# Fitting a minibinder to a CheW-like domain

An aspartate sits in a loop near the start of our target, a CheW-like domain-containing protein from Acidiferrobacter, placing a negative charge beside a largely nonpolar surface. A helical minibinder of 88 residues lies across both.

Target sequence: MALASDRVHALLLPVCDRYLLVPSALVAEVGVVETLTPLPLSPPWVLGVMGWRSRPIAVCDLGRFWGPPATIGPKSRVAVFYPLPGRAPTEFFAILTNAEPQSRTIEAPSVLLTDEDAVHPYLTVSLDIDGKRAGIPDLAGLKELFYDPVAAEAP

Starting binder: MSDKEKFIRKLREARRRMPGMPDETFERLLRSARDFFNSGDVSIFPAALLYLLIQDEIAQHAPPGDPEMLEILRELLKDILEFEKRRQ

Structure prediction before any mutation:
Amino acid sequence: MALASDRVHALLLPVCDRYLLVPSALVAEVGVVETLTPLPLSPPWVLGVMGWRSRPIAVCDLGRFWGPPATIGPKSRVAVFYPLPGRAPTEFFAILTNAEPQSRTIEAPSVLLTDEDAVHPYLTVSLDIDGKRAGIPDLAGLKELFYDPVAAEAP
Amino acid sequence: MSDKEKFIRKLREARRRMPGMPDETFERLLRSARDFFNSGDVSIFPAALLYLLIQDEIAQHAPPGDPEMLEILRELLKDILEFEKRRQ
């Protein structure tokens, strides 16, 4: 068996009280939180729009579905995602993180499912990575969240 | 049709929607899927690893404008988790 081919380069994105575990290929850049322009009437999890590489992108607090609103501070980052499959090539978006994301190479046996009651919207799988509570996001669910993000530009 | 055979059919459908994926890359993914469904030991090939492997390849190779790709991924995850429950 060629077990060395069974590995994924991934990021742990600290969000709320746990981590999102995503393949690195989904993330275009990790950066600081720039000036956010709030969008009136947007859902509470849409923090606003920031400039990134000369385009407006939505910054979202995904942890809002699991716990209290995030507080933006000096350790906060944004993980800018490539447009999800089935989206237009320019539909980048960002998820607010509590701190600098961590890189991991995922391979057996380091990634076993936990028997946690994972009633967390937009997470599909719960697991433990190096003692950290993590979840793999539901990409189809995220696509639904970010469908038509430019419609709510604030004045 | 066995769970493995049904899963591989769905994976081939995903492959057809990703024409830029090298054949060698897809053959590795098929081998990983077969190893998962042939394994009785979760510590050797965990369900989360197979899901991340598939998610990683879809992230790299799925073309824009294909609304079915994420639904196929969701269906593949469902199959993985159902098999995982049975082997535990």

All structures and binding outcomes here are computed, not measured. Each variant makes replacements in the incumbent, the best binder so far, and is compared with it.

## 1. A62V/L70F/E84K

With A62V/L70F/E84K, binding is expected to fall sharply. In the incumbent, Ala62 rests on target Pro85, Leu70 nestles among Pro85, Leu139, Ala140 and Lys143, and Glu84 only grazes Leu113. The variant has no reliable docked position. Larger side chains may crowd Pro85, but no single replacement can be blamed.

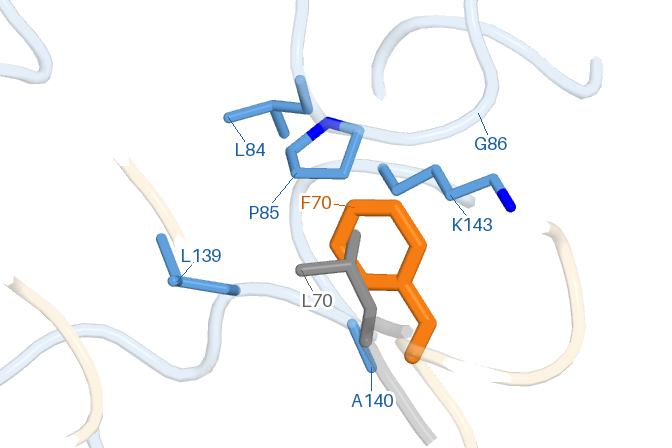
L70F near target Pro85, Leu139, Ala140 and Lys143, with the old side chain gray, the new one orange and target residues blue. Each close-up shows one of several predicted models, with close polar atoms joined by dashes; a bond that most other predictions lack is treated as absent in the text.

## 2. F45H/L49F/D56F

F45H/L49F/D56F is predicted to undermine the interaction severely. Binder Phe45 and Leu49 normally touch target Asp6, with Leu49 also reaching Ile106, Glu107 and Ala108, while binder Asp56 lies against Val8 and Pro23. No convincing complex emerges, perhaps because the new rings on helix 3 need too much room.

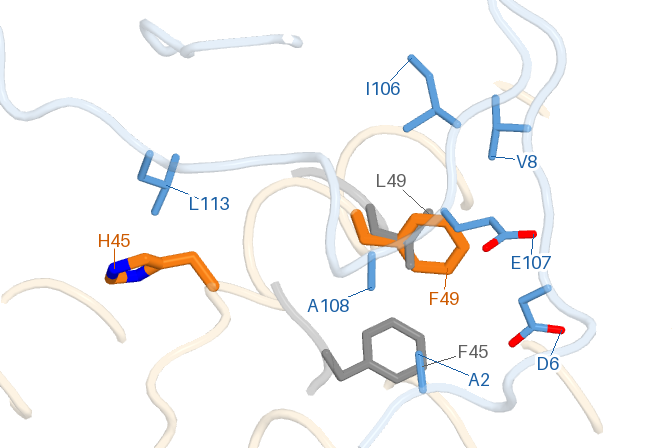
L49F and F45H near target Asp6, Ile106, Glu107 and Ala108.

## 3. L49Y/L53N/I58L

Carrying L49Y/L53N/I58L, the design is expected to be a much weaker binder. Its Tyr49 hydrogen-bonds to the backbone of target Asp6 but gives up Ala108, Asn53 keeps Val8 but leaves Asp6, and Leu58 settles on Pro85. Binder Gln55 gains a hydrogen bond to the target's Pro137 backbone, while Ser32 loses its bond to Asp6. The new bonds apparently cannot make up for the disturbance around the aspartate.

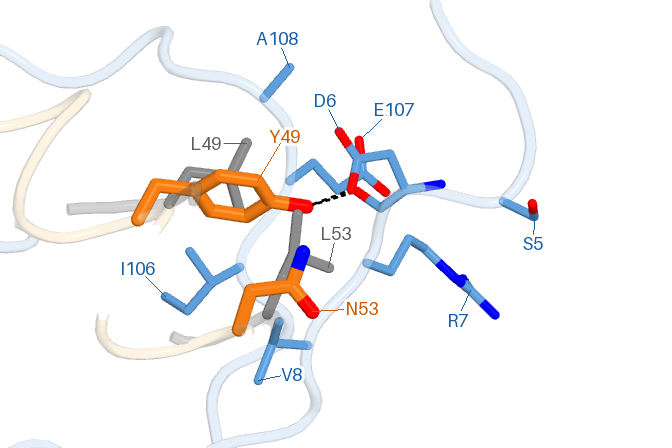
L49Y and L53N near target Asp6, Val8 and Ile106.

## 4. Q55L/L70I/L81E

Under Q55L/L70I/L81E, predicted binding goes down steeply. Binder positions 55 and 70 keep their partners, but Glu81 abandons Leu81's contact with target Val125 and merely brushes Thr124. Binder Pro46 and Leu49 also slip off target Leu112 and Ile106, respectively. A charge facing a nonpolar strand residue is a plausible culprit, though it is not tested alone.

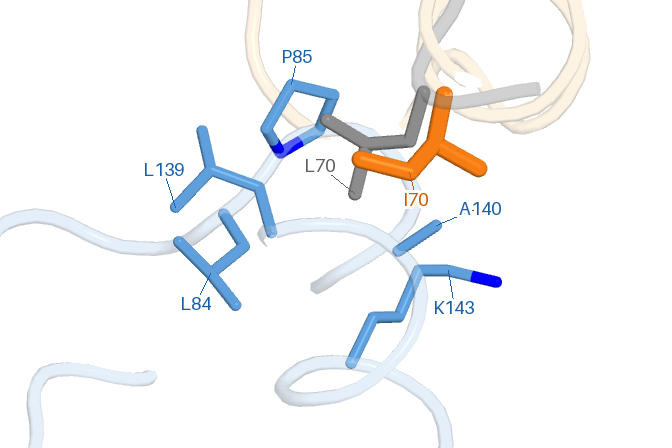
L70I among target Leu84, Pro85, Leu139, Ala140 and Lys143.

## 5. P64E

Modelled binding deteriorates badly after P64E. The binder's Pro64 leans on target Pro89, and with glutamate there the complex cannot be placed with confidence. Proline offers both a nonpolar ring and a constrained backbone, so it may be holding the loop between helices 3 and 4 in shape.

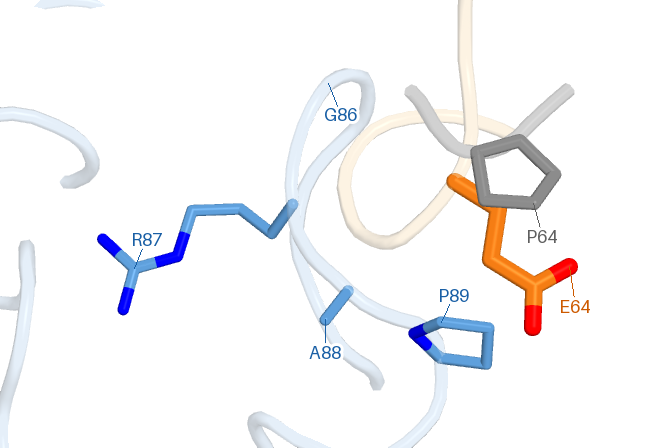
P64E near target Arg87 and Pro89, with the variant laid onto the earlier design's pose.

## 6. Y51R/P64K/D66F

As a result of Y51R/P64K/D66F, much predicted affinity is lost. Binder Tyr51 had covered target Ile136, Pro64 had met Pro89, and Asp66 had skimmed Pro85 and Gly86. Again no dependable arrangement appears. Losing the proline could be enough, so this says little about the other replacements.

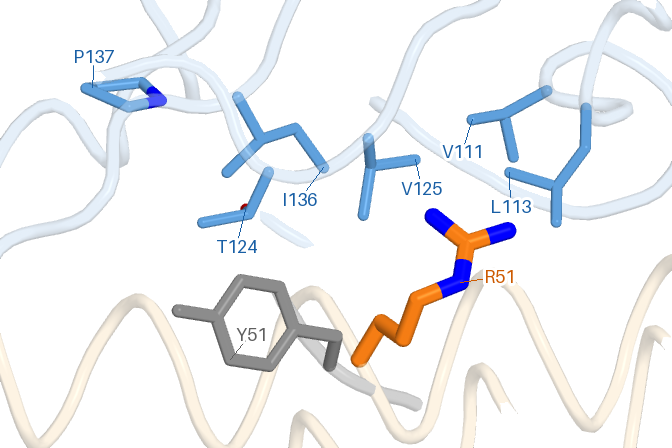
Y51R near target Val125 and Ile136, with the variant laid onto the earlier design's pose.

## 7. L52A

Once L52A is made, binding is expected to drop dramatically. Binder Leu52 fills a hydrophobic hollow formed by target Val8, Leu21, Pro23, Ile106 and Ile136. Alanine is probably too short to reach those walls, and the variant finds no clear way to dock.

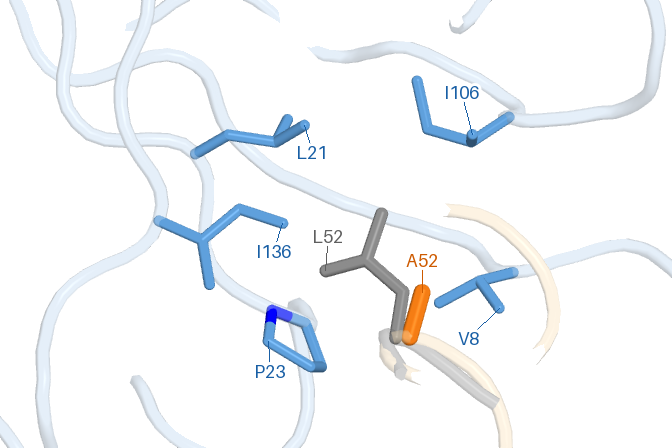
L52A facing target Val8, Leu21, Pro23, Ile106 and Ile136, with the variant laid onto the earlier design's pose.

## 8. I44K

I44K is predicted to reinforce the interaction. Binder Ile44 hardly reaches target Ala108, whereas Lys44 lies against Met1 and forms a backbone-to-backbone hydrogen bond with Ala2, which binder Phe45 now touches too. The gain may come from engaging the target's N terminus, although a backbone bond does not itself require lysine. This variant becomes the incumbent.

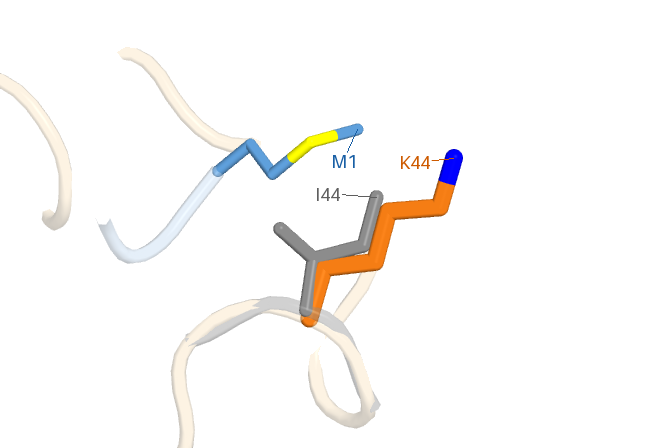
I44K beside target Met1.

## 9. L49V

Carrying L49V, the design is predicted to be a weaker binder than the incumbent. Valine retains target Glu107 and Ala108 but loses Asp6 and Ile106, and binder Lys44 and Phe45 let go of Ala2. Leucine's extra length seems to help bridge these two stretches of the target.

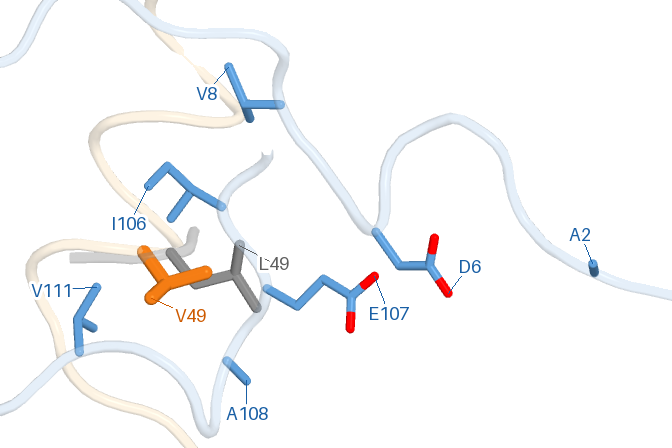
L49V near target Asp6, Ile106, Glu107 and Ala108.

## 10. Q55T/I58V/E71D

With Q55T/I58V/E71D, predicted binding goes up. Binder Thr55 keeps target Pro23 but releases Leu139, as Leu73 also does. Val58 sits on target Pro85, which Ile58 only skirted, and Asp71 stays peripheral, near Ala140 and Lys143. Smaller side chains may let the helices seat better, but the contacts do not explain the gain or single out a replacement. All three join I44K in the incumbent.

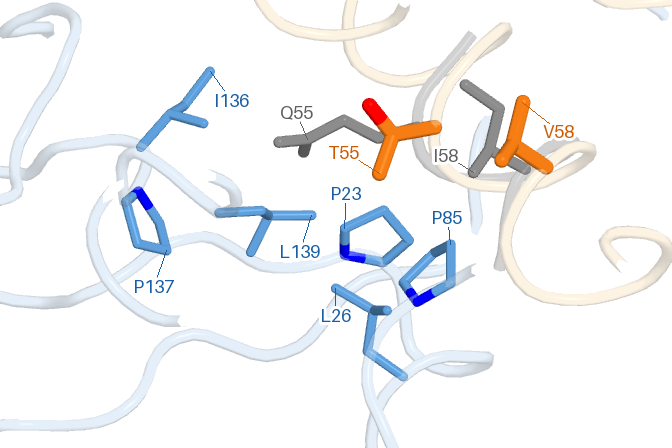
Q55T and I58V near target Pro23, Pro85 and Leu139.

## 11. F45Y

Modelled binding remains comparable after F45Y. The binder's new tyrosine still rests on target Asp6 and adds a hydrogen bond to it, while binder Leu49 loses touch with that residue. Such a bond may gain little over bonding to water. The incumbent keeps Phe45.

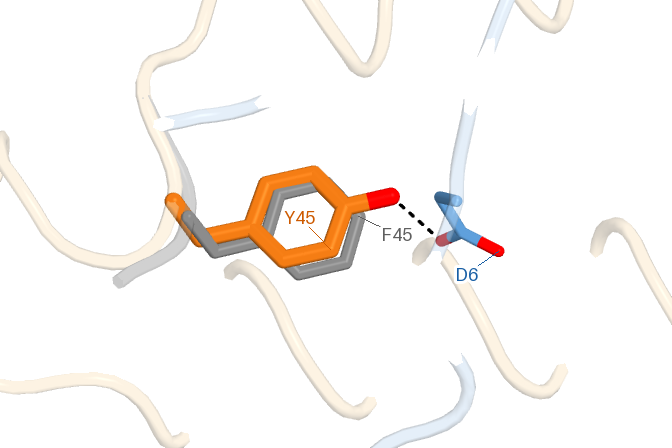
F45Y beside target Asp6.

## 12. S32E

S32E costs a great deal of predicted affinity. Binder Ser32 hydrogen-bonds to target Asp6, and glutamate swaps that bond for a nearby negative charge. Binder Asp35 moves away from Asp6, and Leu49 loses both Asp6 and Ala108. Repulsion and the missing bond likely loosen this end of the interface.

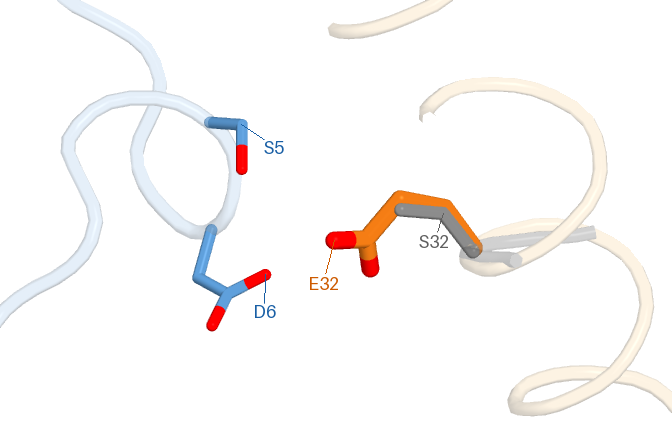
S32E near target Ser5 and Asp6.

## 13. F45L

With F45L in place, binding is expected to stay about level. The binder's leucine lies against target Asp6 just as phenylalanine does, suggesting that an aromatic ring is optional here. The incumbent is unchanged.

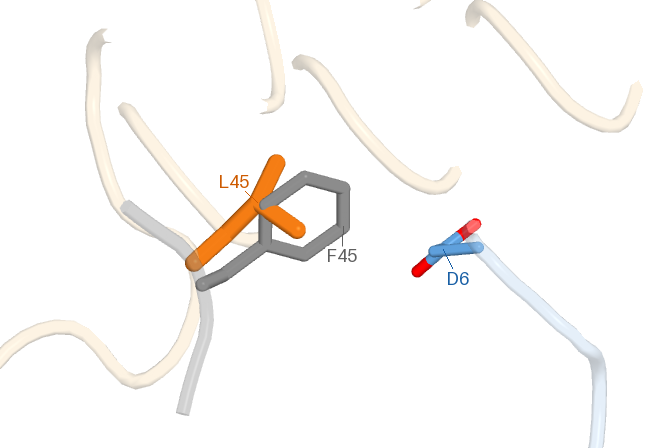
F45L beside target Asp6.

## 14. F45T/D56G/L77Y

F45T/D56G/L77Y is predicted to undermine the interaction. Binder Thr45 has no lasting hold on target Asp6, Gly56 loses Val8 and only brushes Pro23 and Ala25, and Tyr77 trades Thr124 for a glancing touch on Leu139. Packing thins at every replaced position, so any of them could contribute.

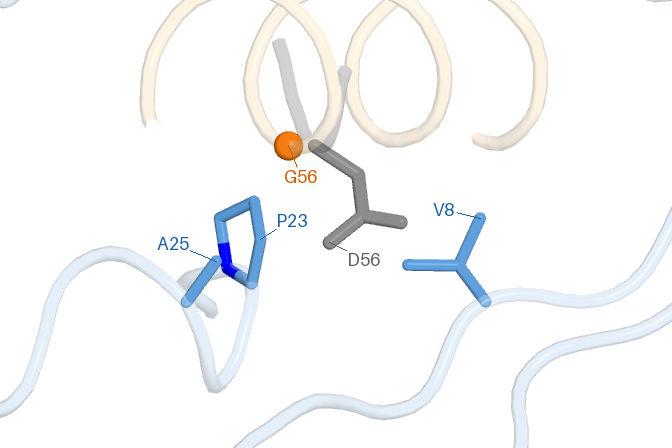
D56G near target Val8, Pro23 and Ala25.

## 15. Y51W/L52F/R74F

Carrying Y51W/L52F/R74F, the design is expected to be a far weaker binder than the incumbent. Larger rings replace binder Tyr51 over target Ile136 and Leu52 in the hollow, while Phe74 cannot form Arg74's salt bridges to target Asp138 and Glu144. No credible complex results, and crowding cannot be separated from the loss of charge pairing.

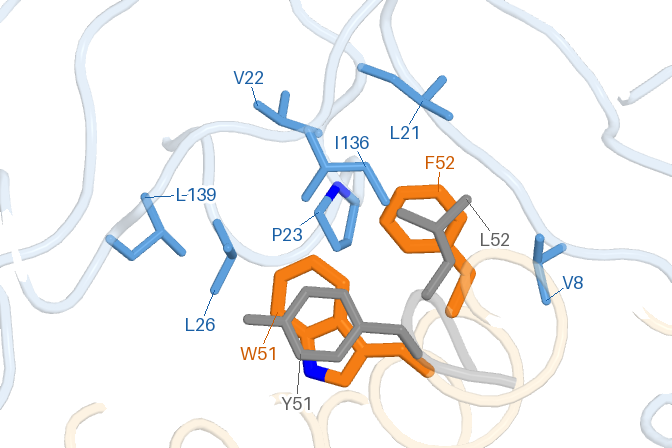
L52F and Y51W near target Val8, Leu21, Pro23 and Ile136.

## 16. L53G

Under L53G, predicted binding goes down heavily. Binder Leu53 covers target Asp6 and Val8, but glycine scarcely reaches Val8. Binder Ser32 loses its hydrogen bond and Leu49 leaves Glu107, despite a new contact between binder Arg28 and target Ala4. The L53N-containing variant lost that same bond, suggesting that leucine helps hold Asp6 in position. Glycine may also destabilize the helix.

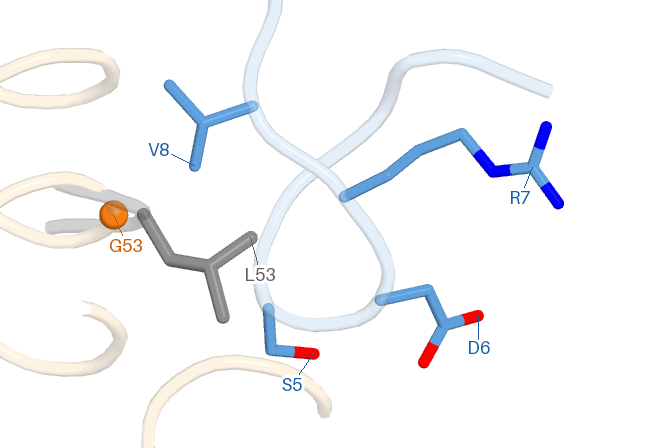
L53G near target Asp6 and Val8.

## 17. L52W

Modelled binding deteriorates drastically after L52W. Binder Leu52's fit among target Val8, Leu21, Pro23, Ile106 and Ile136 gives way to no trustworthy complex at all. Tryptophan is presumably too bulky. Together with L52A and the L52F-containing variant, this points to a hollow that selects for size as well as hydrophobicity.

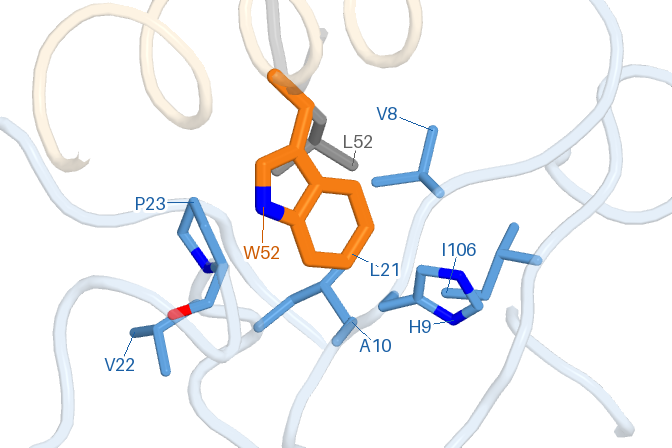
L52W near target Val8, Leu21, Pro23 and Ile106, and their neighbours.

## What this target wants

The best design carries I44K/Q55T/I58V/E71D and is predicted to bind better than the start, with a confidently modelled interface.

Final binder: MSDKEKFIRKLREARRRMPGMPDETFERLLRSARDFFNSGDVSKFPAALLYLLITDEVAQHAPPGDPEMLDILRELLKDILEFEKRRQ

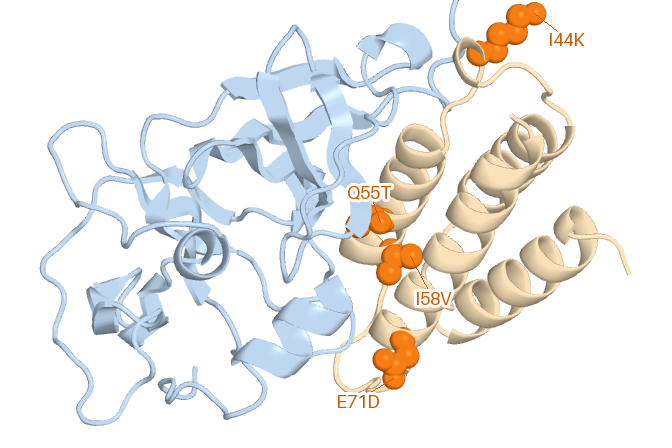
The final complex, with the target pale blue, the binder pale orange and side chains that differ from the start as orange spheres.

The predictions favor leucines on binder helix 3: Leu52 in the hydrophobic hollow, Leu49 spanning target Asp6 and Ile106, and Leu53 over Asp6 and Val8. They also favor a small hydrogen-bond donor at binder position 32, facing Asp6, and proline at 64, against target Pro89. Binder position 45 accepts phenylalanine, tyrosine or leucine. Lys44 is favored, though its contacts with the target's N terminus are not a steady feature of the final model, and Thr55, Val58 and Asp71 are supported only as a set.

On helix 4, the best model retains nonpolar Leu70, Leu77 and Leu81, and pairs a positive Arg74 with target Asp138 and Glu144, although none of these is tested alone. The predictions argue most clearly against shrinking the helix 3 leucines, enlarging Leu52, removing Pro64 or pointing a new negative charge at the target's Asp6.